A binder for this C-type lysozyme inhibitor domain-containing protein had to cover a β-sheet face of mixed chemistry. The site presented aliphatic side chains and tyrosines alongside charged residues and an adjoining loop, so the problem was to bury nonpolar surface without stranding polar groups away from water. The starting binder was a helical miniprotein of 94 residues. All structures and binding effects described here were computed, not measured.

Target sequence: MRYGIYTLFIALWTTACYAAPNFTGIYKCKGFDPYLNKEYSGTIRIIPQNTVYSLEMEYNTGDKAIGTGGLYDDNTIAVVFQNVKDLKKVGLERYSYSQDHLSIQGYWVYLGQDKLGKEVCEKM

Starting binder sequence: SKEEEKEIIIDIIQTQLVILLKLIKKAKDKEEKEKYFELFKAILDFLLSISGGDPDDYKKAFKSKDPDEQFDFAVDYLSKNFPDRKKKFEKLKK

Computed backbone of the complex, before any changes:
């Protein structure tokens, strides 16, 4: 799989319009990494950038990732992310608001892989 | 279960493909559309690999150099082969 292509395309997702601020904010997250079989915690910052969201992710493992997210509907964004320290770790993530709109639930997978990661985030 | 997790992974990928088609529709020119289509094709390859699909069929949709034809083929292909999201894909043609 050619993961370098996705780094280039993440940088090319910007356009001239503002994304809706539905997901903007800083979130505390807890999740499970099925590739390491370990729980993790972290912080994500979601910032509108033209017609998409920019995501910055930082985890208690020392890992950091960046991502670009598009609004699928009023309650869901789809994210392409890449670990900044390990460029082969490229994946897809979907965040959806909980029914009470107090948290977002994330599901993620690395490209070309078949193990489902899970994450729940609360807005700070 | 493994079956439920695979379905969620497929759902994640399909959601991303809808977003890419929205970006293609809004793109300012052919060059920007072509860049989005390259990413779209890579993610579609992932979908087909995990769902057991045949990539040869969709390659015909991207032989045209006309982005509008590519867009229509992509929507039709996804609607036919992944009917769970048919309404989302077909809305993009409006």
């Amino acid at each position: 799989m050619r993961y370098g292509i996705y780094t280039l395309f993440i940088a090319l997702w910007t356009t001239a319009c503002y994304a809706a601020p539905n997901f903007t904010g800083i979130y505390k997250c807890k999740g499970f990494d099925p590739y390491l079989n370990k729980e993790y915690s972290g912080t994500i910052r979601i910032i509108p950038q033209n017609t998409v969201y920019s995501l910055e992710m930082e985890y208690n493992t020392g890992d950091k990732a960046i991502g670009t997210g598009g609004l699928y509907d009023d309650n869901t964004i789809a994210v392409v992310f890449q670990n900044v320290k390990d460029l082969k770790k490229v994946g897809l993530e979907r965040y959806s608001y909980s029914q009470d709109h107090l948290s977002i639930q994330g599901y993620w997978v690395y490209l070309g892989q078949d193990k489902l990661g899970k994450e729940v985030c609360e807005k700070m | 279960s493994k079956e439920e997790e695979k379905e969620i992974i497929i759902d994640i990928i399909q959601t991303q493909l809808v977003i890419l088609l929205k970006l293609i529709k809004k793109a300012k020119d052919k060059e920007e559309k072509e860049k989005y289509f390259e990413l779209f094709k890579a993610i579609l390859d992932f979908l087909l690999s995990i769902s057991g699909g045949d990539p040869d069929d969709y390659k015909k949709a991207f032989k045209s150099k006309d982005p509008d034809e590519q867009f229509d083929f992509a929507v039709d292909y996804l609607s036919k082969n992944f009917p769970d999201r048919k309404k989302k894909f077909e809305k993009l043609k409006k």

Helix 1 of the binder lay across the sheet, with Ile12 against target Leu92, Glu93 and Tyr107, and Asp11 in a salt bridge with target Arg94. Helices 2 and 5 supplied further contacts. Throughout, substituted residues belong to the binder and their contact partners to the target.

## Variant 1

Four substitutions were made in the starting design: isoleucine 12 to tyrosine and lysine 22 to leucine in helix 1, and tyrosine 36 to methionine and phenylalanine 46 to leucine in helix 2. Ile12 had rested on the sheet and Phe46 on Leu92, Val109, Leu111 and Gly112, whereas Lys22 and Tyr36 had only grazed the target. By the model's reckoning, the variant was a much weaker binder than the running best. No reliable pose emerged. Tyrosine may have been too bulky for position 12, but its effect was not isolated.

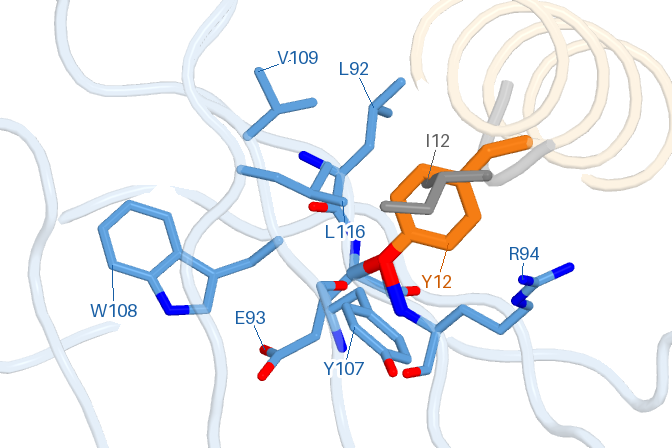
Isoleucine 12 to tyrosine, with the old side chain in gray, the new in orange, and target residues including Leu92, Glu93 and Tyr107 in blue. The close-ups each come from a single predicted structure, whose polar contacts are dashed; the text follows the consensus of the predictions, so the two can differ.

## Variant 2

This variant combined isoleucine 8 to valine, isoleucine 12 to tryptophan, tyrosine 36 to valine and alanine 42 to histidine. Ile8 had contacted Tyr107 and Leu116, one helical turn from binder Ile12, while Ala42 in helix 2 had no regular partner. The combination was predicted to be strongly destabilizing for binding, and the binder could not be placed with confidence. Crowding by an aromatic ring at position 12 was again plausible but unproven.

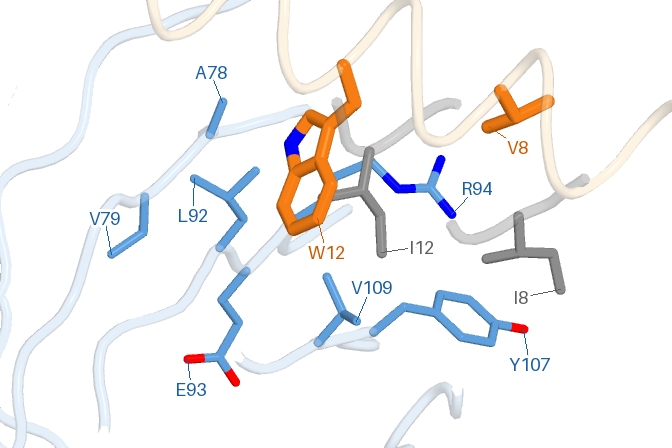
Isoleucine 12 to tryptophan and isoleucine 8 to valine, near target Leu92, Glu93 and Tyr107.

## Variant 3

Isoleucine 8 to glutamate alone altered the helix 1 contact with Tyr107 and Leu116. The computed result was a large loss of binding relative to the running best, still the starting design. No dependable structure was available to explain it, although this particular interface may have had too little margin to absorb a charge in place of a nonpolar contact.

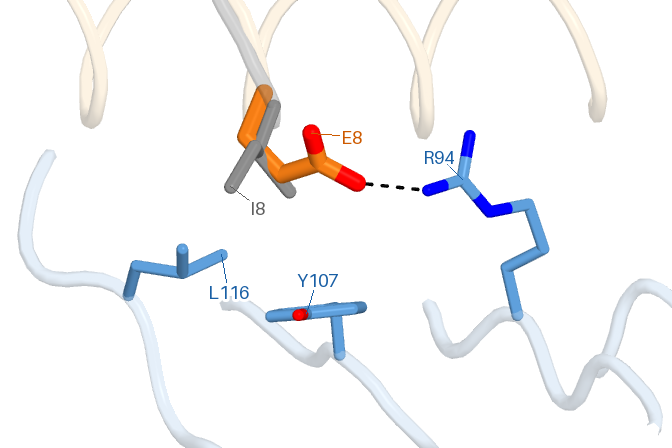
Isoleucine 8 to glutamate, near target Arg94, Tyr107 and Leu116.

## Variant 4

Phenylalanine 46 to histidine replaced the helix 2 ring that lay on Leu92, Val109, Leu111 and Gly112. The model judged this a much stronger binder, and it became the running best. His46 gave up Leu92, kept the other three contacts and formed hydrogen bonds to the backbone of Gly112 and Gln113. Imidazole probably suited this loop because it combines a flat packing surface with nitrogens that can satisfy peptide groups, which a phenyl ring lacks.

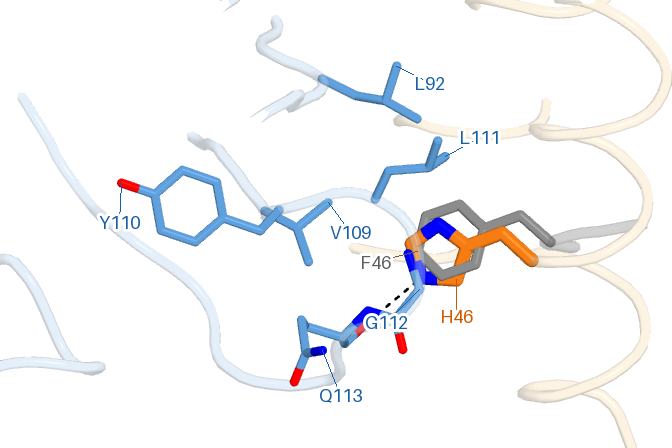
Phenylalanine 46 to histidine, beside target Val109, Leu111, Gly112 and Gln113.

## Variant 5

Threonine 15 to isoleucine changed a helix 1 residue that leaned on Tyr72. The substitution was predicted to stabilize binding and was carried forward. Ile15 reached both Tyr72 and Arg94, and binder Ile12 regained a contact with Glu93. The larger, wholly nonpolar side chain likely filled more of the space between the tyrosine ring and the arginine.

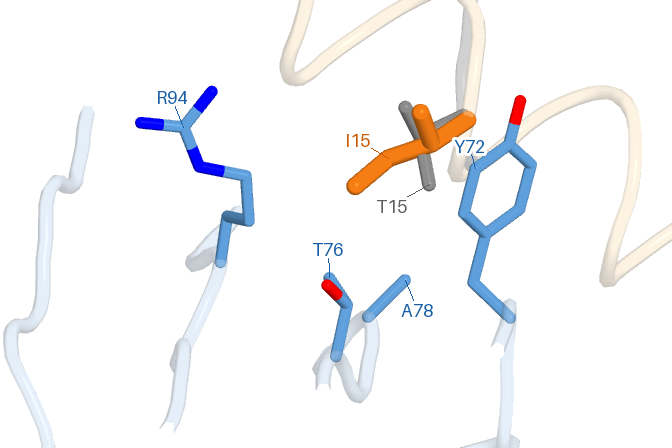
Threonine 15 to isoleucine, among target Tyr72, Thr76, Ala78 and Arg94.

## Variant 6

The substitutions were isoleucine 8 to glutamate, glutamine 16 to methionine, histidine 46 to phenylalanine and lysine 91 to alanine. Ile8 and His46 had the contacts described above. Gln16 in helix 1 had touched Ala78 and Val80 and hydrogen-bonded to the Val79 backbone, while Lys91 in helix 5 had no lasting contact. Modelled binding showed a loss relative to the running best.

Glu8 formed a salt bridge with Arg94, and Met16 lay against Ala78, Val79 and Leu92, but positions 16 and 46 both lost their hydrogen bonds to the target backbone. Those losses may have outweighed the added contacts.

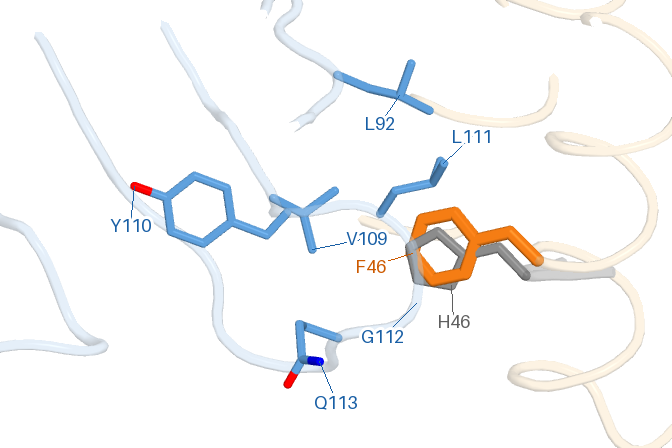
Histidine 46 to phenylalanine, beside target Leu92, Val109, Gly112 and Gln113.

## Variant 7

Isoleucine 12 to tyrosine, isoleucine 15 to phenylalanine and glutamine 16 to valine altered the sheet-facing middle of helix 1, and lysine 88 to valine altered a helix 5 contact with Tyr72. By the model's estimate, this variant bound far more weakly than the running best. Its position on the target was uncertain. Two added rings might have held the helix off the sheet, and valine could not supply glutamine's side-chain hydrogen bond.

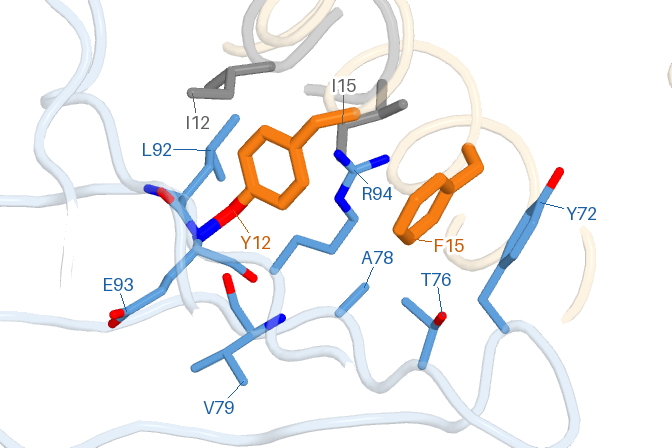
Isoleucine 12 to tyrosine and isoleucine 15 to phenylalanine, near target Tyr72, Ala78, Leu92 and Arg94.

## Variant 8

Histidine 46 to leucine replaced the residue bonded to the backbone of Gly112 and Gln113. The predicted effect on binding was severely destabilizing. Leu46 retained only Leu111, and binder Leu39 and Ile43 lost contact with Val80 and Leu92, respectively. New hydrogen bonds from binder Gln16 and Lys22 to the target backbone evidently did not compensate. With neither a flat ring nor polar atoms, leucine seemed unable to anchor helix 2.

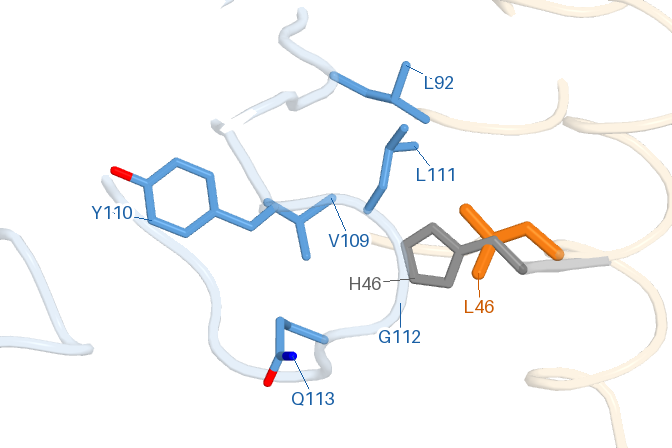
Histidine 46 to leucine, beside target Val109, Leu111, Gly112 and Gln113.

## Variant 9

Lysine 88 to glutamate reversed the charge of the helix 5 residue resting on Tyr72. Computed binding was roughly at parity with the running best, and the variant was not adopted. Glu88 kept the contact and added a hydrogen bond to Tyr72, whose benefit may have been offset by the cost of stripping water from a carboxylate.

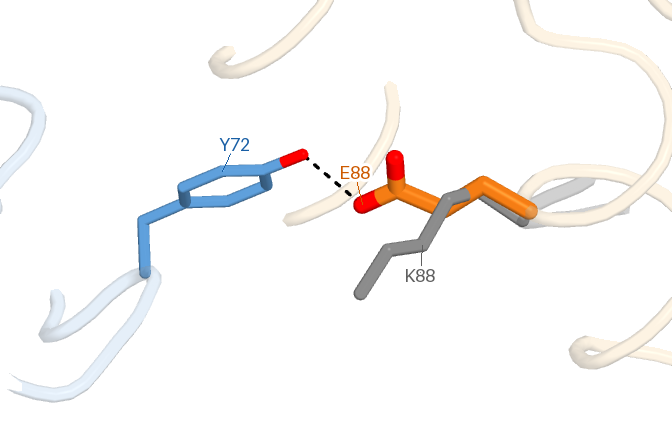
Lysine 88 to glutamate beside target Tyr72, with the old binder superposed on the new pose.

## Variant 10

Isoleucine 50 to aspartate changed a helix 2 residue that only brushed Gln113. The model rated the variant a weaker binder than the running best. Asp50 made no persistent contact, a difference too small to explain the result readily. Aspartate's charge or low helix propensity might have unsettled the helix carrying His46.

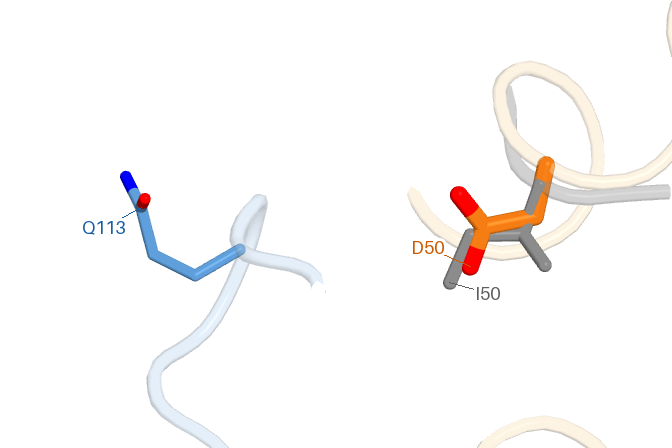
Isoleucine 50 to aspartate, near target Gln113.

## Variant 11

This variant carried aspartate 11 to methionine, isoleucine 13 to tyrosine, isoleucine 50 to glutamate and arginine 85 to valine. Asp11 had paired with Arg94, and the loop residue Arg85 had hydrogen-bonded to Tyr72. Ile13 and Ile50 had lightly touched Leu92 and Gln113, respectively. Together the substitutions were computed to be highly destabilizing for binding.

Tyr13 gained contact with Leu111 and a hydrogen bond to the Gly112 backbone. However, Met11 met Arg94 without a salt bridge, Val85 and Glu50 had no steady partners, and binder Ile12, Ile15 and His46 each lost a contact. The damage was plausibly cumulative.

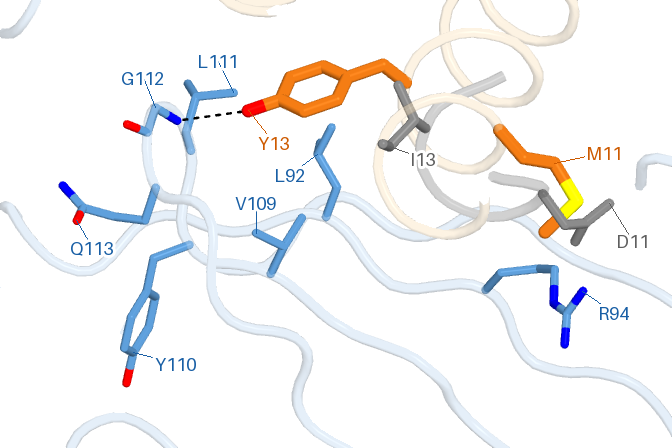
Isoleucine 13 to tyrosine and aspartate 11 to methionine, near target Leu92, Arg94, Leu111 and Gly112.

## Variant 12

Isoleucine 15 to leucine exchanged the side chain between Tyr72 and Arg94 for its isomer. The result was a loss of predicted binding relative to the running best. Leu15 touched the same two residues, so the contacts offered no explanation. Isoleucine's branching may simply have fitted this space more closely.

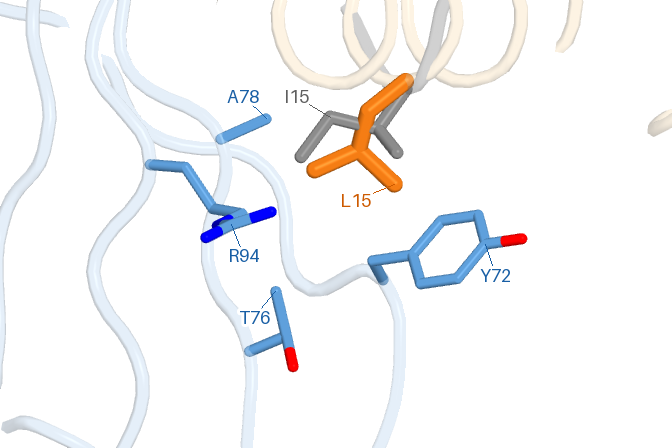
Isoleucine 15 to leucine, among target Tyr72, Thr76, Ala78 and Arg94.

## Variant 13

Isoleucine 19 to valine, isoleucine 43 to threonine and isoleucine 50 to valine were combined with lysine 88 to glutamate. Ile19 in helix 1 had lain on Gly70 and Tyr72, Ile43 in helix 2 on Leu92, and Lys88 on Tyr72, while Ile50 had skimmed Gln113. The model found this a stronger binder, and all four substitutions passed into the running best.

Val19 added Ala78, Thr43 and Val50 made only glancing contacts, and Glu88 hydrogen-bonded to Tyr72. Binder Ile9 and Ile12 reached Lys115 and Trp108, respectively, and Gln16 traded Val80 for Leu92. Smaller side chains may have let the helices settle more snugly. No single substitution could be credited, and Glu88 alone had appeared neutral.

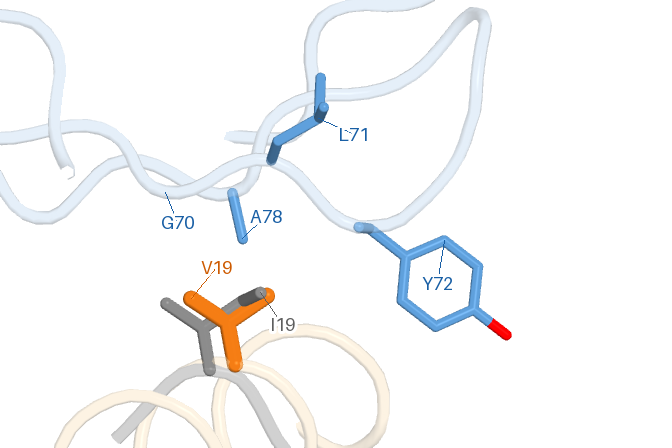
Isoleucine 19 to valine, near target Gly70, Leu71, Tyr72 and Ala78.

## Variant 14

Leucine 23 to isoleucine altered the helix 1 contact with Val52. The substitution was predicted to be essentially neutral for binding and was not kept. Ile23 still met Val52, although binder Ile12 lost Glu93. This peripheral position apparently accepted either isomer.

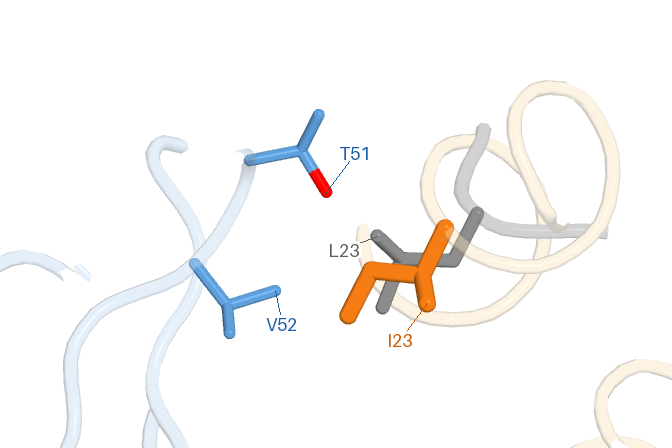
Leucine 23 to isoleucine, beside target Thr51 and Val52.

## Variant 15

Helix 1 received isoleucine 8 to tyrosine, isoleucine 15 to leucine, glutamine 16 to arginine and valine 18 to serine. Ile8 had touched Tyr107 and Leu116; Ile15, Tyr72, Ala78 and Arg94; Gln16, Ala78, Leu92 and the Val79 backbone; and Val18, Tyr72. The calculation gave a large loss of binding relative to the running best.

Tyr8, Leu15 and Ser18 kept their predecessors' partners, but Arg16 lay on Val80 and Leu92 without the backbone hydrogen bond. Binder Val19, Leu23 and Leu39 each lost a contact. The long arginine may have displaced the helix, although Leu15 had already been unfavorable alone.

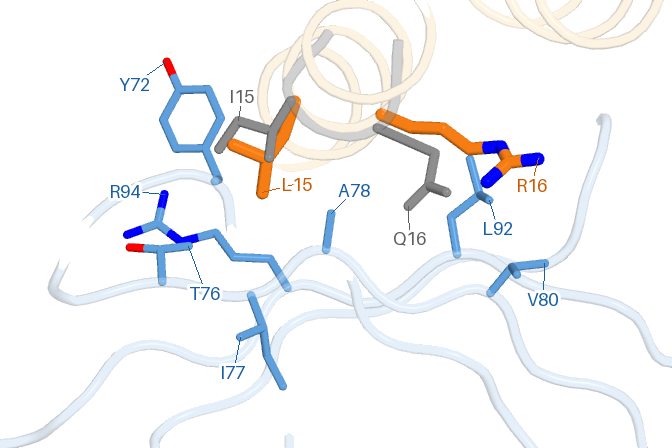
Isoleucine 15 to leucine and glutamine 16 to arginine, near target Tyr72, Ala78, Val80 and Leu92.

## Variant 16

Isoleucine 8 to glutamate was applied to variant 13, in which Ile8 still contacted Tyr107 and Leu116. By the model's reckoning, the result was about as good a binder as the running best, which was retained. Glu8 preserved both contacts and formed a salt bridge with Arg94. The contrast with variant 3 suggested that an interface better anchored elsewhere could absorb this exchange.

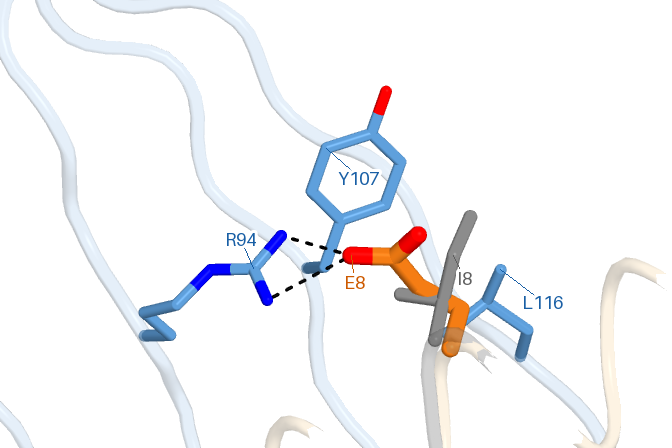
Isoleucine 8 to glutamate, near target Arg94, Tyr107 and Leu116.

## Variant 17

Aspartate 29 to threonine changed a binder loop residue with no stable target contact. The predicted effect on binding was about neutral, and the running best stood. Thr29 likewise made no regular contact, which probably explained the indifference.

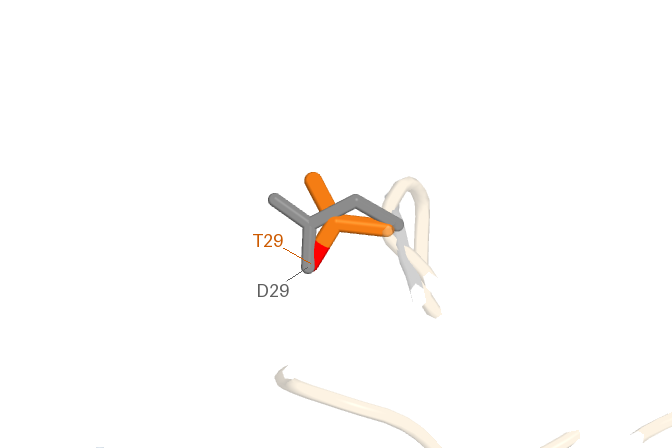
Aspartate 29 to threonine, with the old binder superposed on the new pose and no target residue near enough to draw.

## The resulting design

Variant 13 was the overall best, with a confidently modelled interface and much better predicted binding than the start. It carried threonine 15 to isoleucine, isoleucine 19 to valine, isoleucine 43 to threonine, phenylalanine 46 to histidine, isoleucine 50 to valine and lysine 88 to glutamate.

Final binder sequence: SKEEEKEIIIDIIQIQLVVLLKLIKKAKDKEEKEKYFELFKATLDHLLSVSGGDPDDYKKAFKSKDPDEQFDFAVDYLSKNFPDRKKEFEKLKK

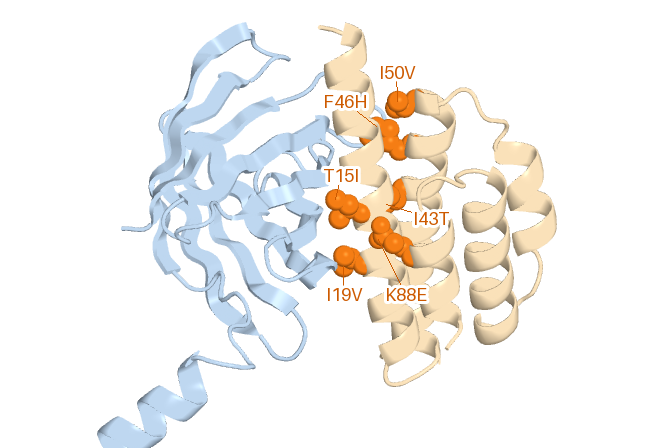
The final complex, with the target in pale blue, the binder in pale orange and side chains that differ from the start as orange spheres.

The predictions favored a helix presenting branched aliphatic side chains to the sheet, with binder Ile9 and Ile12 covering the region of target Leu92, Tyr107 and Leu116, and binder Ile15, Val18 and Val19 gathered around target Tyr72. Polar contacts complemented this surface: Asp11 with Arg94, Gln16 with the Val79 backbone, and Lys22, Arg85 and Glu88 with Tyr72. The best-isolated preferences were for histidine at position 46, where a polar ring could bond to the target loop's backbone, and for isoleucine at position 15.

The predictions disfavored leucine at positions 15 and 46 and aspartate at position 50, and they tolerated glutamate at position 8 in the improved interface but not the starting one. Aromatic residues at position 12 and replacement of Asp11 or Gln16 also appeared best avoided, although that evidence came only from combined substitutions.